# Designing a Nanobody Against a Bacterial HTH Protein

The target is a DNA binding HTH domain-containing protein from bacteria; the sequence shown may be only one domain of it.

Target sequence: MLAEGRSGISSGPLDDIPAMDTVISDHIRRVLGFTKGRVHGKCGAADILRMNPSTLRYRMDKLGLTYGKNYRK

Starting nanobody, numbered sequentially along the chain: QVKLEESGGGLVQAGRSLRLSCAASEHLSSILLMGWFRQAPGKERESVAVIRIGDGSTSYADSVKGRFTISRDNAKKTLYLQMNSLKPEDTAVYYCAALARPPYSPPSWGQGTQVTVSS

This is the structural model for those sequences.
């Protein structure tokens, strides 16, 4: 009978090489959670990410992320 | 998951000052971003001030710029909001928020502390 392991230290997210769009989406999503979906203005997601709000919205649209008044939090 | 506990709210006359504190359950080096938000009755929660823990850079809402100062004390694992020249319009529940470093976790929020500014 084989005792297949759990290992002490196993793979986690840091051991994978995720796609660039996955990394970018996660990064933006975390900041949107912090701002409750707000994109523009001081302390908004674009300000925090040091990005132009229009550029950030474009990237979010391409990535399928919800923001602004459609954000559910 | 970082736990956050706000304190320092209360009733204060316009023109006076108040300092809010936010105690974190973890050392601030494990946190990327901290901030203060506020919500007045019948209004949406709004950002007040944000600090990037790594480089100490800050952003302030226009309505509080020049009057409020966000700061931290790493040894005490505490975030502060110094609120000067308070106005009745600053009346709200104030919330502390934090975004931890990876491995990923969602933003953490405190329960809030009430600030009431009387005219």
């Amino acid at each position: 009978m084989l005792a297949e392991g759990r290992s002490g230290i196993s793979s986690g997210p840091l051991d994978d090489i995720p796609a660039m769009d996955t990394v970018i989406s996660d990064h933006i999503r975390r900041v949107l959670g912090f701002t409750k979906g707000r994109v523009h203005g001081k302390c908004g997601a674009a300000d925090i990410l040091r990005m132009n709000p229009s550029t950030l919205r474009y990237r979010m649209d391409k990535l399928g992320l919800t923001y602004g008044k459609n954000y559910r939090k | 998951q970082v736990k956050l506990e706000e304190s320092g709210g209360g009733l204060v006359q316009a023109g006076r000052s108040l300092r809010l504190s936010c105690a974190a359950s973890e050392h601030l080096s494990s946190i990327l971003l901290m901030g203060w938000f506020r919500q007045a009755p019948g209004k949406e929660r709004e950002s007040v001030a944000v600090i990037r823990i790594g480089d100490g850079s800050t952003s302030y809402a226009d309505s509080v710029k020049g009057r409020f100062t966000i700061s931290r004390d790493n040894a005490k694992k505490t975030l502060y909001l110094q609120m000067n020249s308070l106005k009745p319009e600053d009346t709200a529940v104030y919330y502390c928020a934090a975004l931890a470093r990876p491995p990923y976790s969602p933003p953490s929020w405190g329960q809030g502390t009430q600030v009431t500014v009387s005219s």

Every structure and every effect described here was computed by a structure prediction model, and no binding was ever measured.

## 1. Leucine 33 to proline

The starting nanobody is the first reference. Its residue 33 lies in CDR1, and this swap trades a flexible, greasy side chain for a compact, rigid one. The model does not settle on where the reference sits on the target, so leucine 33 has no contacts we can trust.

The swap is predicted to be deleterious, and the reference stays as it is. The proline design has no dependable pose either, so the contacts cannot say why.

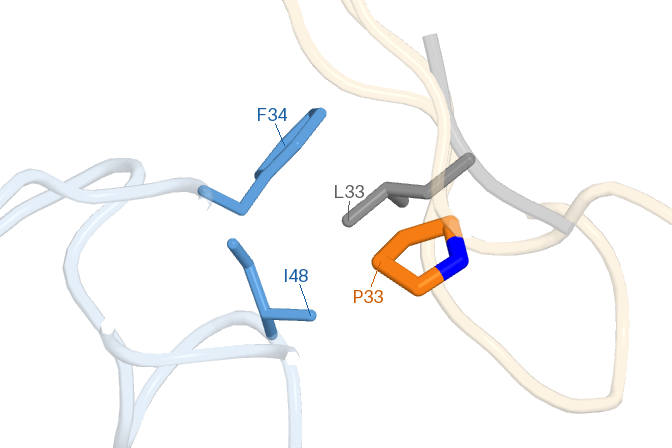
Leucine 33 (gray) swapped to proline (orange), with target residues Phe34 and Ile48 in blue. Dashes in these pictures mark polar contacts in a single prediction; the description keeps to bonds found in a majority of the models.

## 2. Aspartate 55 to glutamine

Residue 55 is in CDR2. The swap removes a negative charge and leaves a slightly longer, neutral, polar side chain. With the reference still unplaced, the aspartate's partners are unknown.

Predicted binding is about the same, so the swap is not carried forward. The new design is also without a reliable pose, which leaves open whether the charge matters once the binder is docked.

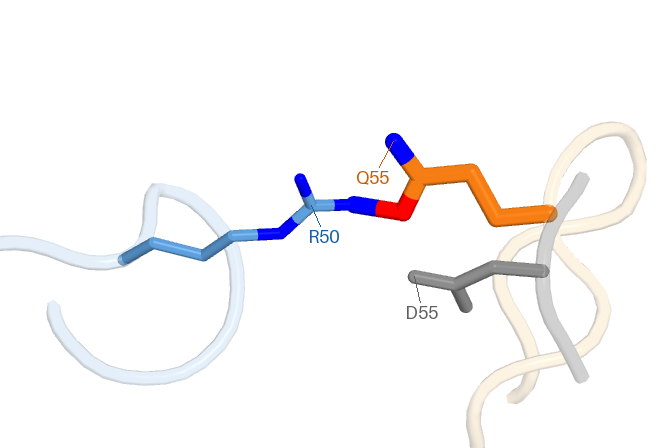
Aspartate 55 swapped to glutamine, with target residue Arg50.

## 3. Arginine 52 to glycine

Also in CDR2, arginine 52 is long and positively charged; glycine has no side chain at all. Again, no trustworthy contacts exist for the arginine in the reference.

Predicted binding is weaker, and arginine 52 is kept. No reliable contacts appear after the swap. Losing a whole charged side chain removes every contact it might make, but which ones mattered cannot be read from this design.

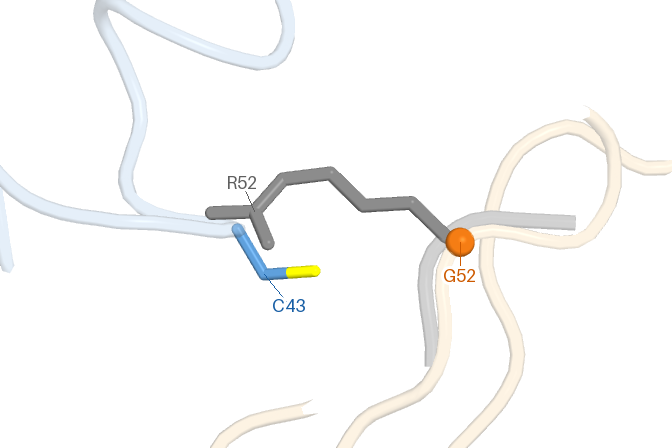
Arginine 52 swapped to glycine, with the old binder laid onto the new pose and target residue Cys43.

## 4. Serine 59 to leucine

Serine 59 sits near the end of CDR2. It is small and polar, and leucine is larger and nonpolar. The reference is the unchanged starting nanobody, so the serine's surroundings are still unresolved.

Predicted binding is far stronger, and this design becomes the new reference. The model now commits to a pose in which leucine 59 lies against the target's Cys43, Asp47 and Ile48. A likely reason is that a greasy side chain gains more than serine does from being buried beside Ile48 and Cys43.

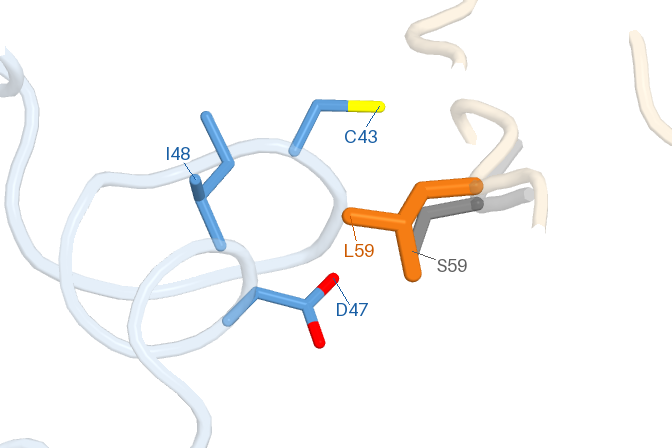
Serine 59 swapped to leucine, with target residues Cys43, Asp47 and Ile48.

## 5. Leucine 33 to glutamine

Position 33 comes up again, now with a docked reference to judge from. Leucine 33 rests on the target's Phe34 and Ile48, both nonpolar. Glutamine is similar in size but ends in a polar amide.

The swap is predicted to be strongly deleterious; the reference keeps its leucine. The confident pose disappears as well. Probably a polar group is poorly matched to this greasy part of the target.

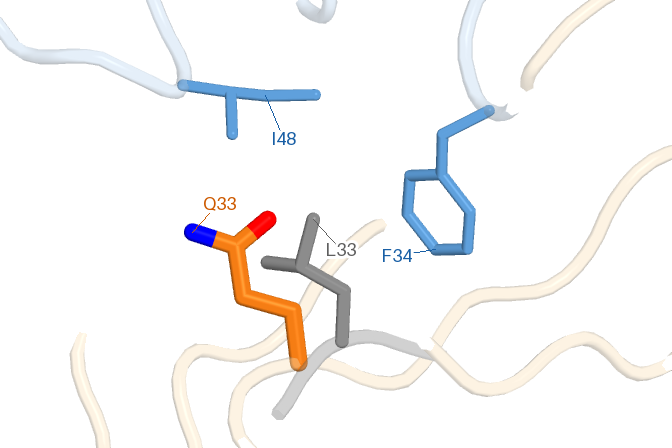
Leucine 33 swapped to glutamine, with target residues Phe34 and Ile48.

## 6. Alanine 98 to tyrosine

Alanine 98 is near the start of CDR3 and only grazes the target's Phe34. Tyrosine brings a large aromatic ring that could, in principle, reach further.

Predicted binding is weaker, so alanine 98 remains. The tyrosine touches Phe34 no more than the alanine did. The extra bulk seems to buy no extra contact.

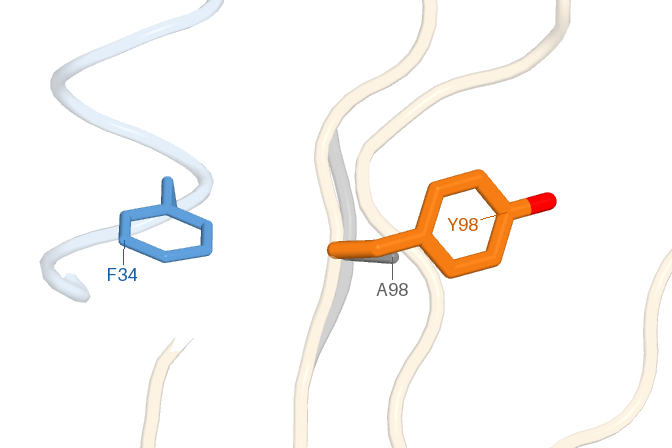
Alanine 98 swapped to tyrosine, with target residue Phe34.

## 7. Leucine 99 to glutamate

Next door in CDR3, leucine 99 lies against the target's Arg30. Glutamate would put a negative charge beside that positive one.

Despite the attractive pairing on paper, the swap is predicted to be deleterious, and the leucine stays. Glutamate 99 still leans on Arg30, but the model shows no salt bridge. The likely cost is a charged group where a nonpolar one had been packed.

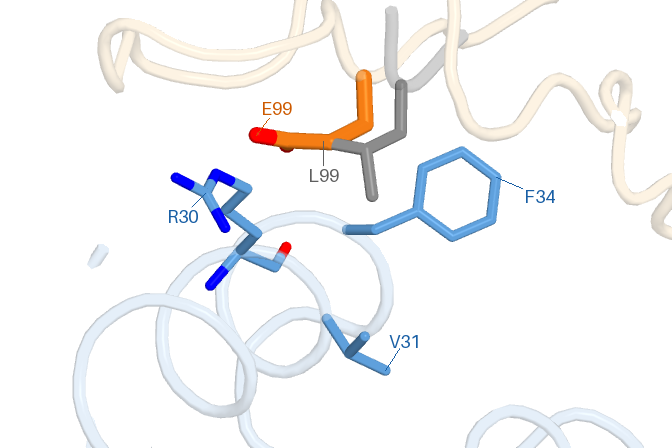
Leucine 99 swapped to glutamate, with target residues Arg30, Val31 and Phe34.

## 8. Serine 105 to glutamate

Serine 105, late in CDR3, makes only marginal contact with the target's Arg30. Here too, glutamate replaces a neutral side chain with a negative one.

This time predicted binding is stronger, and glutamate 105 joins leucine 59 in the new reference. Yet the new side chain holds no steady contact with the target, so the contacts do not explain the gain. A general attraction between its negative charge and nearby Arg30 is possible, but unproven.

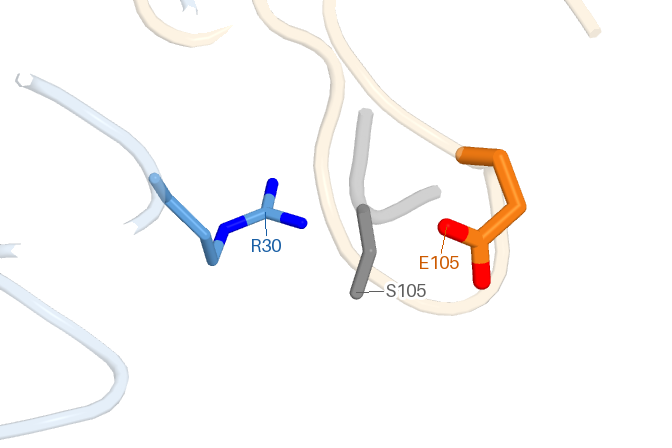
Serine 105 swapped to glutamate, with target residue Arg30.

## 9. Proline 102 to arginine

Proline 102, in the middle of CDR3, packs against the target's Arg30. The swap places a long, positively charged side chain near a residue of the same charge.

It is predicted to be beneficial, and arginine 102 is carried forward. Its backbone now hydrogen-bonds to Arg30. Elsewhere in the loop, tyrosine 104 gains packing and a backbone hydrogen bond to Asp26, and the backbone of glutamate 105 gains one to Arg30. The benefit therefore seems to come from how the loop settles, rather than from the arginine's charge.

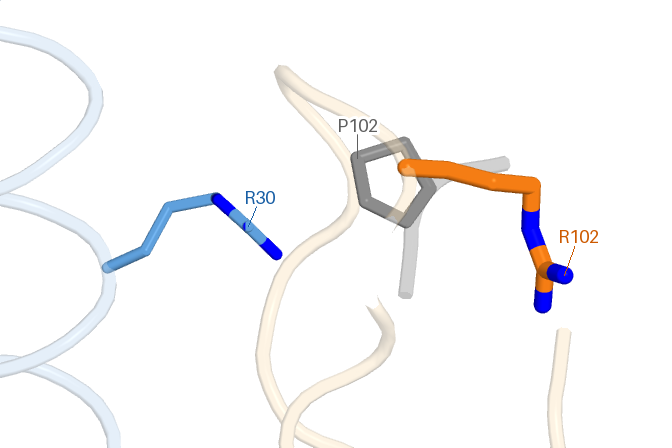
Proline 102 swapped to arginine, with target residue Arg30.

## 10. Proline 107 to phenylalanine

Proline 107, close to the end of CDR3, sits against the target's Gly33 and Phe34. Phenylalanine is also nonpolar but much larger, and could stack with Phe34.

Predicted binding is far weaker, and the reference keeps its proline. Phenylalanine 107 touches the same two residues, so the contact list alone does not account for the drop. Its greater size may be hard to accommodate here.

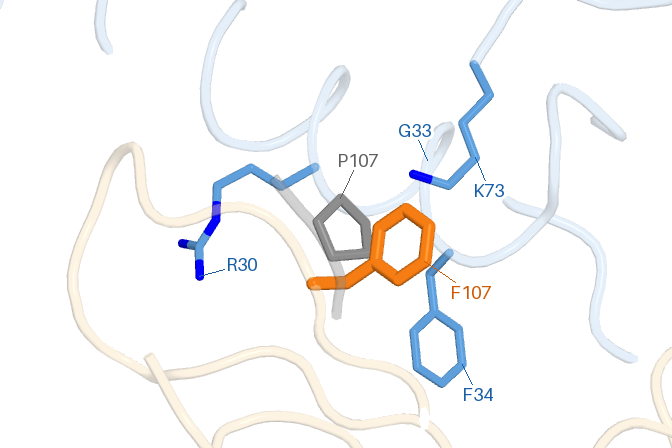
Proline 107 swapped to phenylalanine, with target residues Arg30, Gly33, Phe34 and Lys73.

## 11. Proline 103 to tyrosine

Proline 103 barely meets the target's Asp26 and Arg30. Tyrosine offers an aromatic ring and a hydroxyl that can hydrogen-bond.

The swap is predicted to be deleterious and is dropped, even though tyrosine 103 packs on Asp26, hydrogen-bonds to it, and makes a backbone hydrogen bond to Arg30. Meanwhile tyrosine 104 loses both its packing and its backbone hydrogen bond to Asp26. The newcomer appears to displace a good neighbor rather than add to it.

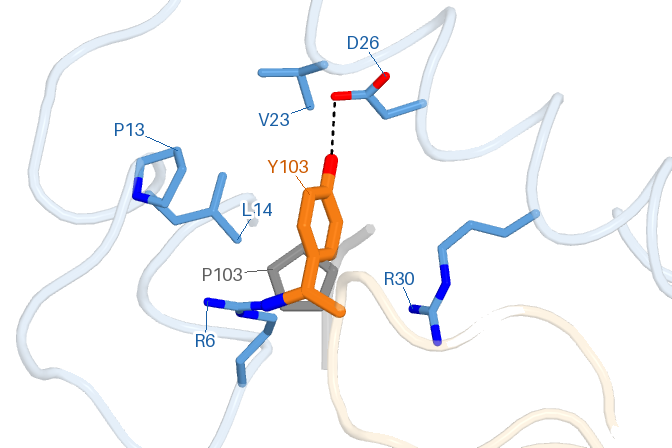
Proline 103 swapped to tyrosine, with target residues including Asp26, Arg30 and Val23.

## 12. Leucine 33 to tyrosine

Back in CDR1, leucine 33 still packs on Phe34 and Ile48 of the target. Tyrosine is bulkier and aromatic, with one polar group at its tip.

Predicted binding is weaker, so leucine 33 stays. Tyrosine 33 keeps both contacts, but the side chain of arginine 52 loses its hydrogen bond to the backbone of Asp47. The added size may disturb the neighboring CDR2 contacts.

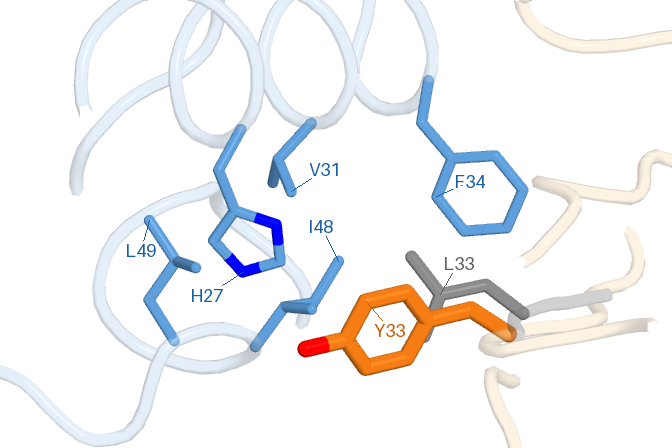
Leucine 33 swapped to tyrosine, with target residues including His27, Phe34 and Ile48.

## 13. Leucine 99 to tyrosine

In the current reference, leucine 99 packs on both Arg30 and Val31 of the target. Tyrosine keeps a large surface for packing and adds a hydroxyl.

The swap is predicted to be strongly deleterious, and the leucine is retained. Tyrosine 99 still packs on both residues and even gains a hydrogen bond to His27, but valine 50 in CDR2 loses its packing on Ile48. Plausibly the larger ring costs more in fit than its new bond returns.

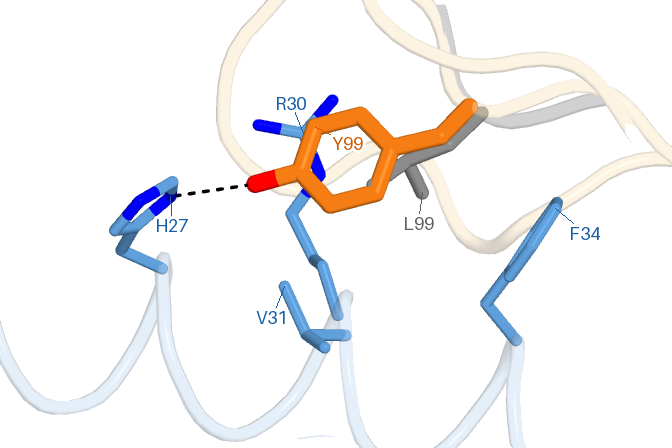
Leucine 99 swapped to tyrosine, with target residues His27, Arg30, Val31 and Phe34.

## 14. Alanine 100 to lysine

Alanine 100, in CDR3, reaches the target through its backbone, which hydrogen-bonds to Arg30. Lysine adds a long, positively charged side chain.

Predicted binding is weaker, and alanine 100 is kept. The backbone bond to Arg30 survives and no new contact appears, so the listed contacts leave the loss unexplained.

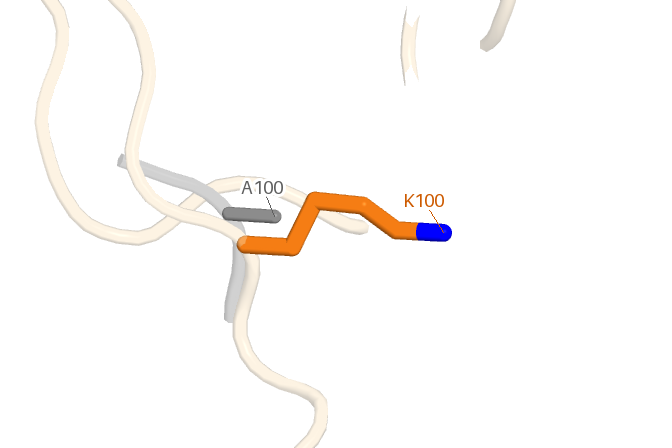
Alanine 100 swapped to lysine, with no target residue close enough to be drawn.

## 15. Leucine 59 to serine

This swap puts the starting residue back at position 59, now alongside arginine 102 and glutamate 105. Leucine 59 packs on the target's Cys43, Asp47 and Ile48.

It is predicted to be deleterious, so the leucine remains. Serine 59 forms a hydrogen bond to Asp47 but loses the packing. One polar bond probably does not repay the lost nonpolar contact.

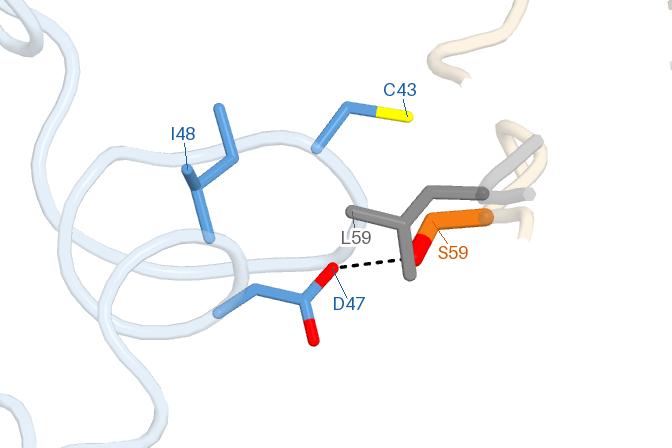
Leucine 59 swapped to serine, with target residues Cys43, Asp47 and Ile48.

## 16. Arginine 101 to lysine

Arginine 101, in CDR3, hardly touches the target's Arg30. Lysine preserves the positive charge on a differently shaped side chain.

The swap is predicted to be neutral, and the reference is unchanged. Lysine 101 makes the same faint contact, as might be expected when charge is conserved at a spot that contributes little.

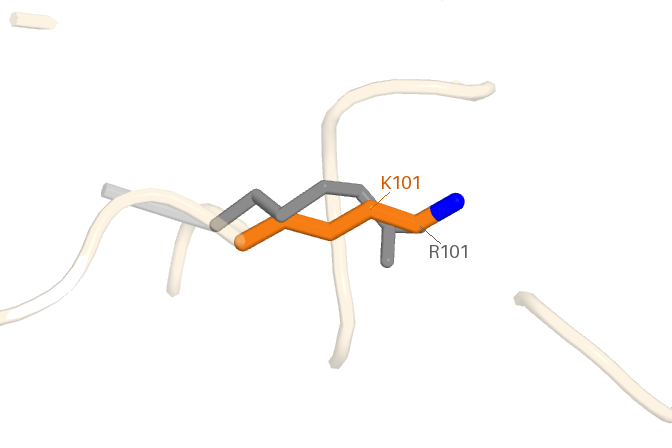
Arginine 101 swapped to lysine, with no target residue close enough to be drawn.

## The best design

The overall best is the design from trial 9, which carries leucine 59, glutamate 105 and arginine 102. Its predicted binding is far stronger than that of the starting nanobody, and its modelled pose is confident.

Final nanobody: QVKLEESGGGLVQAGRSLRLSCAASEHLSSILLMGWFRQAPGKERESVAVIRIGDGSTLYADSVKGRFTISRDNAKKTLYLQMNSLKPEDTAVYYCAALARRPYEPPSWGQGTQVTVSS

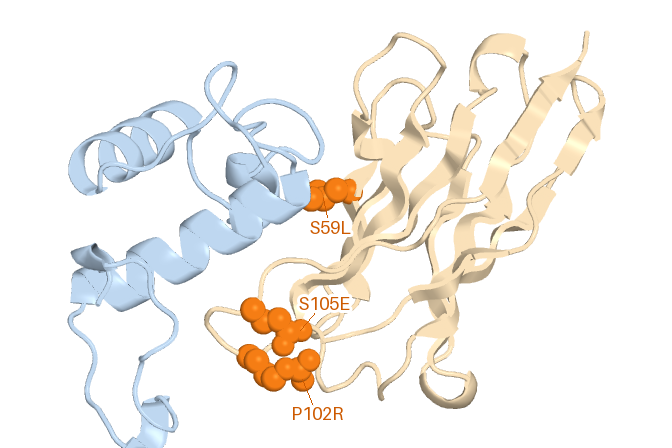
The whole final complex, with the target in pale blue, the binder in pale orange and the side chains that differ from the start as orange spheres.

## What this target wants from a binder

The predictions favor a nonpolar core. Leucine 59 covers Cys43 and Ile48, and leucine 33 covers Phe34 and Ile48. Leucine beats serine at 59 in both comparisons, and beats proline, glutamine and tyrosine at 33, although proline was tried before any pose was clear. Leucine is also preferred at 99, beside Arg30 and Val31, over both glutamate and tyrosine.

Around that core, CDR3 works largely through its backbone: residues 100, 102 and 105 bond to Arg30, and tyrosine 104 to Asp26. Arginine at 102 and glutamate at 105 are favored over the original residues, though the reason for the glutamate remains uncertain. In CDR2, arginine 52 is preferred to glycine, and its side chain hydrogen-bonds to the backbone of Asp47 and Ile48. Aspartate 55 forms a salt bridge with Arg50 in the final model, but its one swap was neutral and preceded a reliable pose.

What to avoid is mostly bulk in tight places: large aromatics at 33, 98, 99, 103 and 107 are all predicted to hurt, even when they keep or gain contacts. Polar or charged groups in place of leucine 33, 59 or 99 also fare badly, as does lysine at 100. Position 101 tolerates either arginine or lysine. The broader lesson is to judge a swap by what its neighbors lose as well as by what it gains.